Q: The target is a helix-turn-helix transcriptional regulator from Collinsella: MPATTLAGMDTFLRKTLGQNIKARREELGLSKVDLCIAADIQRPILDRIEQGLGNIRLDTLQSLADVLKTTPSDLIKDPNEQ

The starting antibody Fv, numbered sequentially along each chain, is: VH: QVQLQESGPGLVKPSETLSLTCTVSGGSISISGYQWGWIRQPPGKGLEWIGSIYYSGRTYYNPSLKSRVTISVDTSKNQFSLKMNSMTAADTAVYYCAREEAILLFGPRPIVVIAIAYWGQGTLVTVSS VL: QSALTQPPSVSGAPGQRVAISCTGSSAYIGAGNPVHWYQQLPRTAPKLLIYGNSNRPSGVPDRFSGSQSGTSASLVITGLQPEDEADYFCQSDPIRSIPDVFGTGTKVTVL

This is the structural model for those sequences.
Amino acid sequence: MPATTLAGMDTFLRKTLGQNIKARREELGLSKVDLCIAADIQRPILDRIEQGLGNIRLDTLQSLADVLKTTPSDLIKDPNEQ
Amino acid sequence: QVQLQESGPGLVKPSETLSLTCTVSGGSISISGYQWGWIRQPPGKGLEWIGSIYYSGRTYYNPSLKSRVTISVDTSKNQFSLKMNSMTAADTAVYYCAREEAILLFGPRPIVVIAIAYWGQGTLVTVSS
Amino acid sequence: QSALTQPPSVSGAPGQRVAISCTGSSAYIGAGNPVHWYQQLPRTAPKLLIYGNSNRPSGVPDRFSGSQSGTSASLVITGLQPEDEADYFCQSDPIRSIPDVFGTGTKVTVL
């Protein structure tokens, strides 16, 4: 598969998602273990996502948003935008 | 053991800005899993959530009030504050500060709930010329 | 106009059972949106009584119970005591995009 011309945009979205998930988890006082159990995902997957290094399935994004009491839209939104 | 105390003026003139401070004692404001909220209750009426803040400074506001409300936190003083612009007679109410707690409920469908576990005594704010 | 509706008042004699309803659209009650209940004694701040439909905080007697079905939640007080005379408010706990809302309130009178 050829490399995409969107690599920089892909990195930005992964970083934004990871930052937003981590920030929201910490606001709610959830451990990574509890978030993984509640969202039905494996710990290494959450670790990669929060580090901005992982791809995410839409089902996984929705499960995380539900547990984090937010929306997929808010989780992918640049935290610096109003 | 945690206690919350509102302070600020009890009387505000129409069109002016309300400024209230909540002082937290018996516990730290800088703990994850809590958000620090403002709720009001017009005399003889129901409760209305105004907004909440995390110690990080991130805020959430009631959309109906968002345009005129600012909530801030000062972790060094263990305090959080409410400013509400353009006060009118309809804003006359008892104002409560509160600690809201996020609780993960396990079950067939795990869910986080946010409930208001600790309330201040409340302070009456009257808007009158 | 509140999105959560409660009867304005209910009454009962000491020892009796009273029930308070909290009704809203499915955006506020049902579809995984839990309900909290608060007790407000005269001239005091509200106190958390029930959270997440049916959970009691430490110190709340087991004569208080909560449930949710469809677009309605219910607070039940059994063995009614004179000190239960208060206002009771429900609160929906929807996803963040819908603001937290309180019910209209119910005054419980002990006869």

A: All structures and binding outcomes here are computer predictions, not measurements.

Q: Heavy-chain Tyr54 hydrogen-bonds to the target's Arg24 and rests against Glu27, while light-chain Ile95 makes no steady contact. Would Y54S with I95T help or hurt?

A: Help, by prediction, so this becomes the running best. Heavy-chain Ser54 and Gln35 now hydrogen-bond to the target's Glu27, and light-chain Thr95 grazes its Lys69. A small hydroxyl side chain may suit Glu27, though neither swap is isolated.

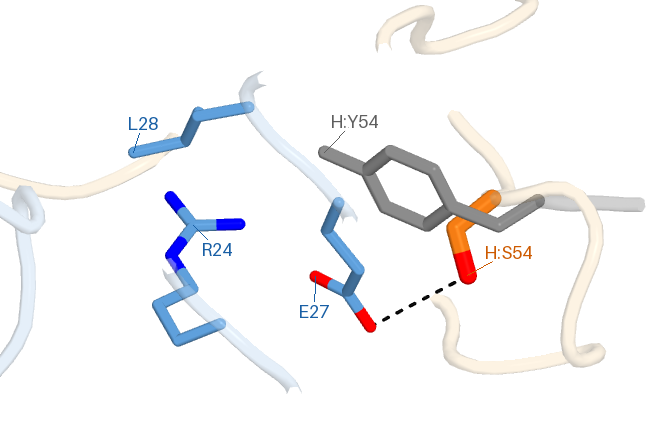
Heavy-chain Y54S near Arg24, Glu27 and Leu28, with the old side chain gray, the new one orange and target residues blue. Throughout, dashed lines are the polar contacts of just the one model drawn; the text counts only contacts that most of the models share.

Q: Heavy-chain Gln35 bonds to the backbone of the target's Glu27, and light-chain Arg96 lies against its Thr71. Would Q35N with R96N outcompete the running best?

A: No, it would plausibly lose. Heavy-chain Asn35 only brushes the target's Glu27, perhaps too short for the bond, and light-chain Asn96 shifts to its Thr70. Either swap could be responsible.

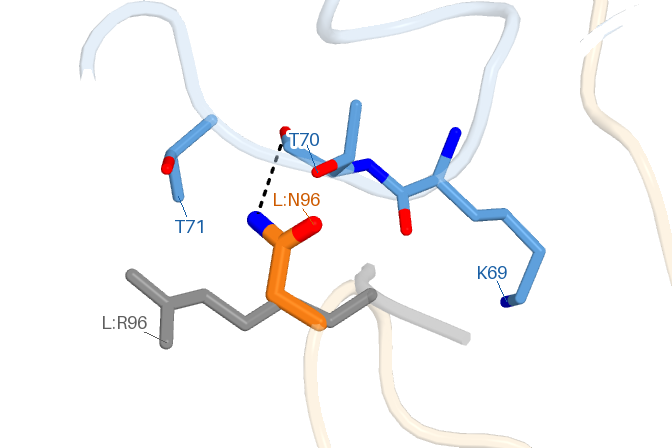
Light-chain R96N near the target's Lys69, Thr70 and Thr71.

Q: Heavy-chain Ser56 grazes the target's Glu27, and light-chain Ser97 its Lys69. Is S56K with S97N worse at binding?

A: Yes, it is predicted to be worse. Heavy-chain Lys56 merely skims the target's Glu26, and light-chain Asn97 its Thr71 and Asp74. The added positive charge finds no salt bridge.

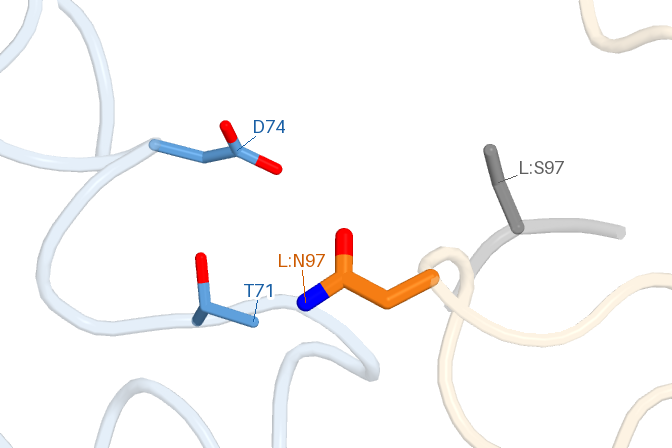
Light-chain S97N near the target's Thr71 and Asp74, with the old binder overlaid on the new pose.

Q: Heavy-chain Ser54 bonds to the target's Glu27, and heavy-chain Phe106 sits against its Ile37. Could you check whether S54Q with F106Y makes a stronger partner?

A: No, an equivalent one in the model. Heavy-chain Gln54 touches the target's Glu27 without bonding, and Tyr106 grazes its Asp34. Heavy-chain Ser56 picks up a bond to Glu27, possibly compensating.

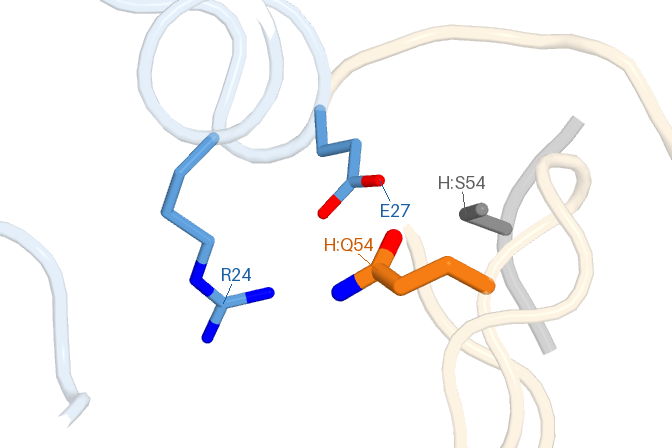
Heavy-chain S54Q near the target's Arg24 and Glu27.

Q: Heavy-chain Gly33 makes backbone-to-backbone hydrogen bonds with the target's Glu26 and Glu27. Can I order G33H without worrying about losing binding?

A: No, predicted binding drops. Heavy-chain His33 leans on the target's Gly29, and those bonds disappear. Glycine probably lets the backbones approach closely.

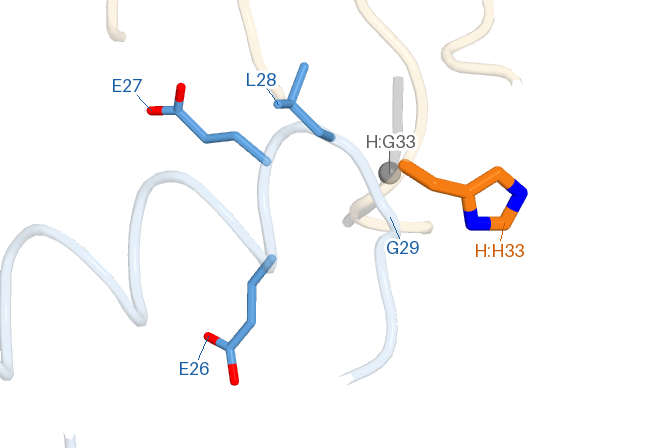
Heavy-chain G33H near the target's Glu26 to Gly29.

Q: Would heavy-chain F106H, replacing the ring against the target's Ile37, help or hurt?

A: Neither, really, in the prediction. Heavy-chain His106 has no lasting contact, so the original hydrophobic touch seems dispensable.

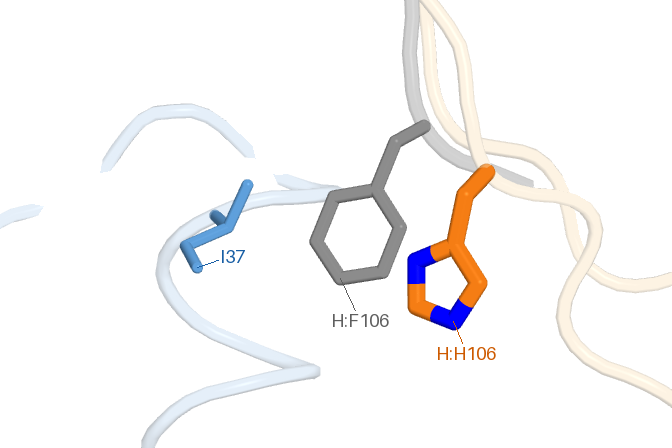
Heavy-chain F106H near the target's Ile37.

Q: Heavy-chain Arg58 lies along the target's Glu27 and forms a salt bridge with it. Would R58K outcompete the running best?

A: No, it is expected to lose. Heavy-chain Lys58 keeps the charge but hardly reaches Glu27. Arginine's longer reach and broad guanidinium group probably matter.

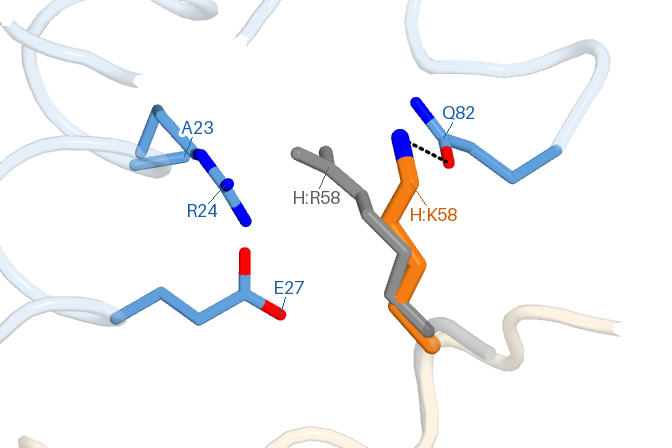
Heavy-chain R58K near the target's Ala23, Arg24, Glu27 and Gln82.

Q: Heavy-chain Arg58 bridges to the target's Glu27, and heavy-chain Ile114 touches its Lys69. Is R58I with I114M worse at binding?

A: Yes, far worse, as modelled. Heavy-chain Ile58 cannot form the bridge, while Met114 contacts the target's Leu28 and Lys69. The lost bridge fits the lysine result, but methionine may contribute.

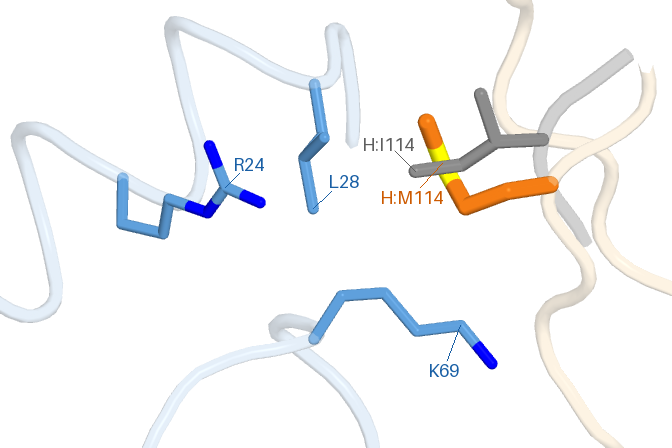
Heavy-chain I114M near the target's Arg24, Leu28 and Lys69.

Q: Heavy-chain Pro110 rests on the target's Ile37. Does P110V make a stronger partner?

A: No, a weaker one, by prediction. Heavy-chain Val110 touches the target's Ile37 and Ala38, while heavy-chain Phe106 leaves Ile37 and Val112 leaves the target's Val67. Equivalent variants also lose those contacts, so the cause is unclear.

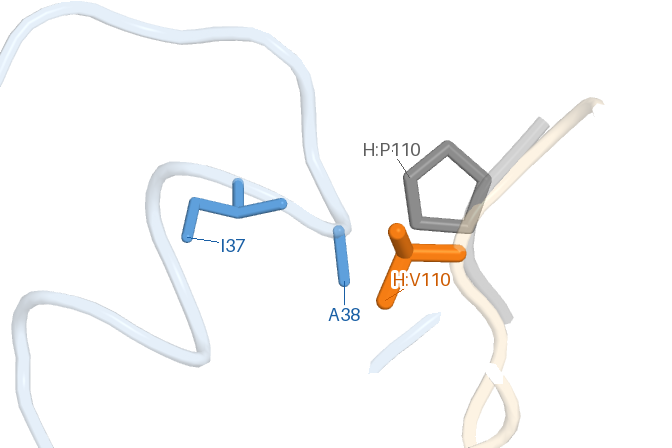
Heavy-chain P110V near the target's Ile37 and Ala38.

Q: Heavy-chain Gly33 bonds to the target's backbone, and heavy-chain Ala102 nestles against its Leu28. Can I order G33S with A102W without losing binding?

A: No, computed binding falls sharply. There is no reliable pose from which to read contacts. Enlarging two small, close-fitting residues may crowd the interface, but their effects cannot be separated.

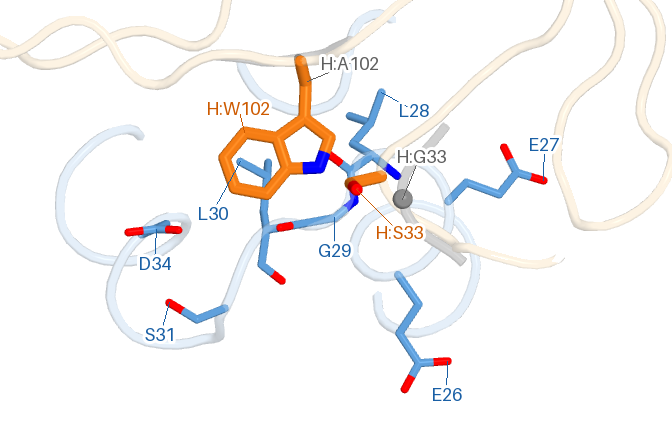
Heavy-chain A102W and G33S overlaid on the earlier pose, near the target's Glu26 to Ser31 and Asp34.

Q: Heavy-chain Gln35 bonds to the backbone of the target's Glu27. Would Q35D help or hurt?

A: Help, the model suggests, making this the running best. Heavy-chain Asp35 forms a salt bridge with the target's Arg24, a likely source of the gain. Heavy-chain Arg58 also bridges to the target's Asp74, and heavy-chain Tyr60 trades its bond to Arg24 for one to the target's Thr70.

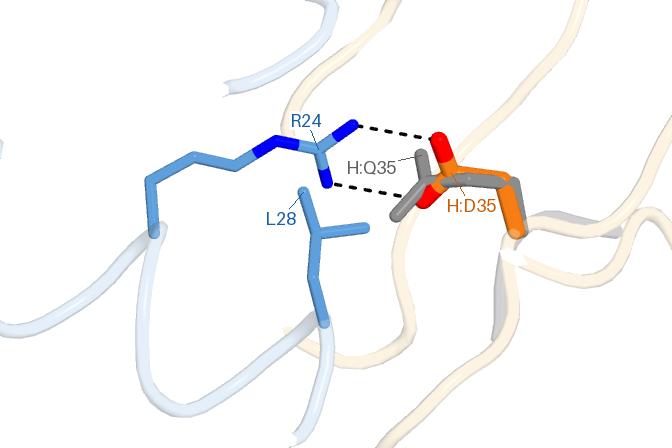
Heavy-chain Q35D near the target's Arg24 and Leu28, with the old binder overlaid on the new pose.

Q: Heavy-chain Ile103 and Arg109 have no steady target contact. Would I103G with R109T outcompete the running best?

A: Plausibly not; they are predicted to be evenly matched. Neither replacement engages the target, which probably explains the tolerance.

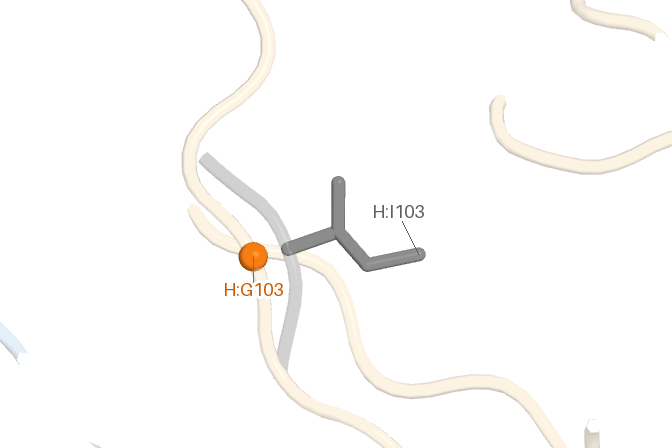
Heavy-chain I103G, with no target residue close enough to draw.

Q: Heavy-chain Tyr60 lies against the target's Arg24 and Thr70, bonding to the latter, while heavy-chain Ile103 makes no steady contact. Is Y60W with I103V worse at binding?

A: No, it is predicted to be better and becomes the running best. Heavy-chain Trp60 keeps the same contacts, and Val103 stays clear. The larger ring may cover the target's Arg24 better, although the contacts alone do not explain the gain and neither swap is isolated.

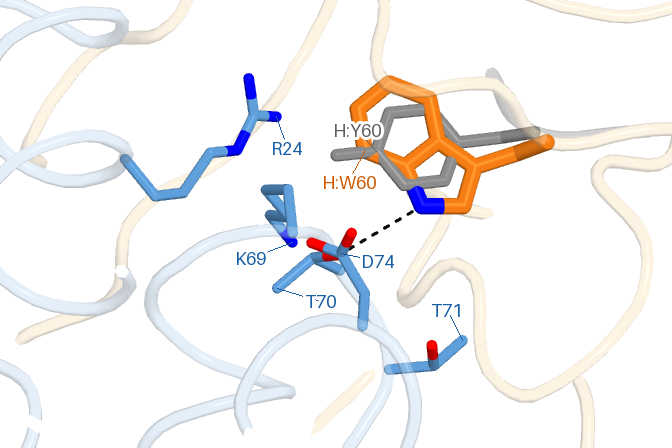
Heavy-chain Y60W near the target's Arg24, Lys69, Thr70, Thr71 and Asp74.

Q: Light-chain Thr95 skims the target's Asp66, Lys69 and Thr70. Does reverting it with T95I make a stronger partner?

A: No, an equivalent one, as computed. Light-chain Ile95 settles against the target's Asp66. This hints that heavy-chain Y54S drove the first gain, though the background has since changed.

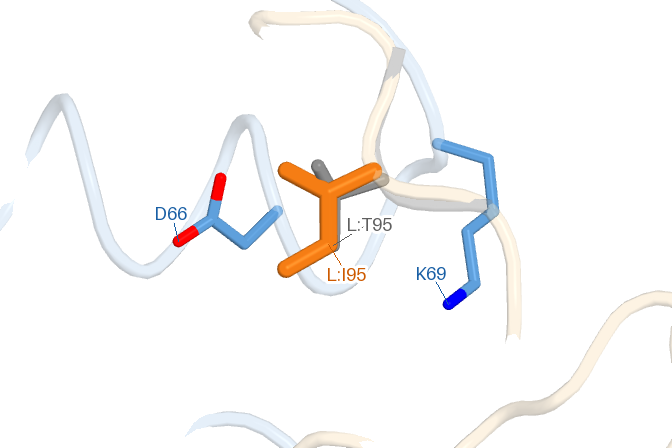
Light-chain T95I near the target's Asp66 and Lys69.

Q: Heavy-chain Asp35 bridges to the target's Arg24, and light-chain Thr95 touches the target only lightly. Can I order D35E with T95I without losing binding?

A: No, binding is expected to drop. Heavy-chain Glu35 keeps the bridge but approaches the target's like-charged Glu27, and light-chain Ile95 makes no steady contact. Since T95I alone is neutral, the longer acid is the likely cause.

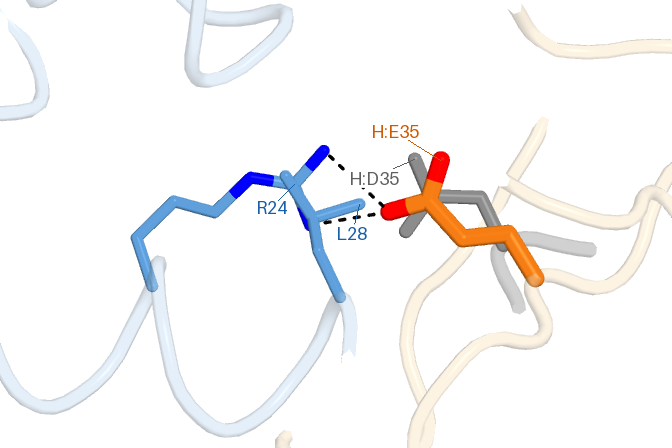
Heavy-chain D35E near the target's Arg24 and Leu28.

Q: Heavy-chain Pro110 touches the target's Ile37. Heavy-chain Val112 touches its Leu30 and Lys69, with a backbone bond to Lys69. Would P110T with V112I help or hurt?

A: Neither, by prediction. Heavy-chain Thr110 still meets the target's Ile37, while Ile112 contacts its Leu30 and Ala38. The backbone bond survives, which may be why binding is expected to hold.

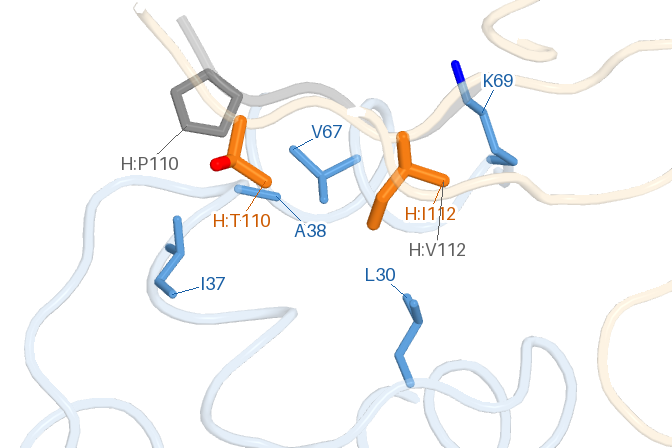
Heavy-chain V112I and P110T near the target's Leu30, Ile37, Ala38, Val67 and Lys69.

Q: Heavy-chain Tyr55 lies against the target's Glu27, and heavy-chain Pro110 against its Ile37. Would Y55H with P110L outcompete the running best?

A: Plausibly not; the model has them level. Heavy-chain His55 keeps the contact, and Leu110 spreads over the target's Asp34, Ile37 and Ala38. Heavy-chain Ala102 and Phe106 lose their contacts, perhaps offsetting that.

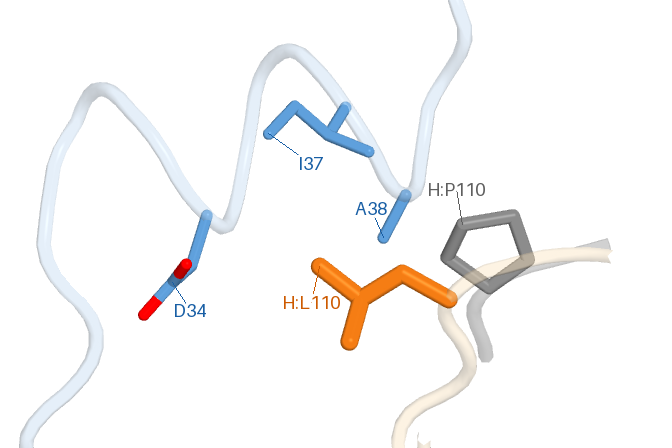
Heavy-chain P110L near the target's Asp34, Ile37 and Ala38.

Q: Which design is best overall?

A: It carries heavy-chain Q35D, Y54S, Y60W and I103V with light-chain I95T, and is predicted to bind far better than the start: VH: QVQLQESGPGLVKPSETLSLTCTVSGGSISISGYDWGWIRQPPGKGLEWIGSISYSGRTWYNPSLKSRVTISVDTSKNQFSLKMNSMTAADTAVYYCAREEAVLLFGPRPIVVIAIAYWGQGTLVTVSS VL: QSALTQPPSVSGAPGQRVAISCTGSSAYIGAGNPVHWYQQLPRTAPKLLIYGNSNRPSGVPDRFSGSQSGTSASLVITGLQPEDEADYFCQSDPTRSIPDVFGTGTKVTVL

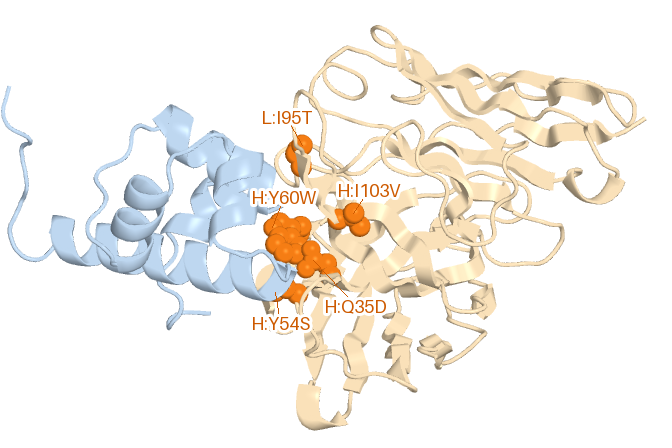
The final complex, with the target pale blue, the binder pale orange and side chains changed from the start as orange spheres.

Q: What does this target want from a binder?

A: The predictions favor a close, charge-matched fit around its Arg24 and Glu27. On the heavy chain, that means glycine at 33 for backbone bonding, aspartate at 35 for Arg24, and arginine at 58 for Glu27 and the target's Asp74. Serine at 54 and tryptophan at 60 also appear suitable.

The target's Lys69 is held by a salt bridge from light-chain Asp93 and backbone bonds from light-chain Pro94 and heavy-chain Val112, though only the last position is varied here. Heavy-chain 103, 106 and 109 and light-chain 95 look tolerant, and extra contact around the target's Ile37 brings no predicted gain.

On the heavy chain, the predictions disfavor enlarging Gly33, alone or with Ala102, replacing Arg58, lengthening Asp35 to glutamate, and putting valine at 110.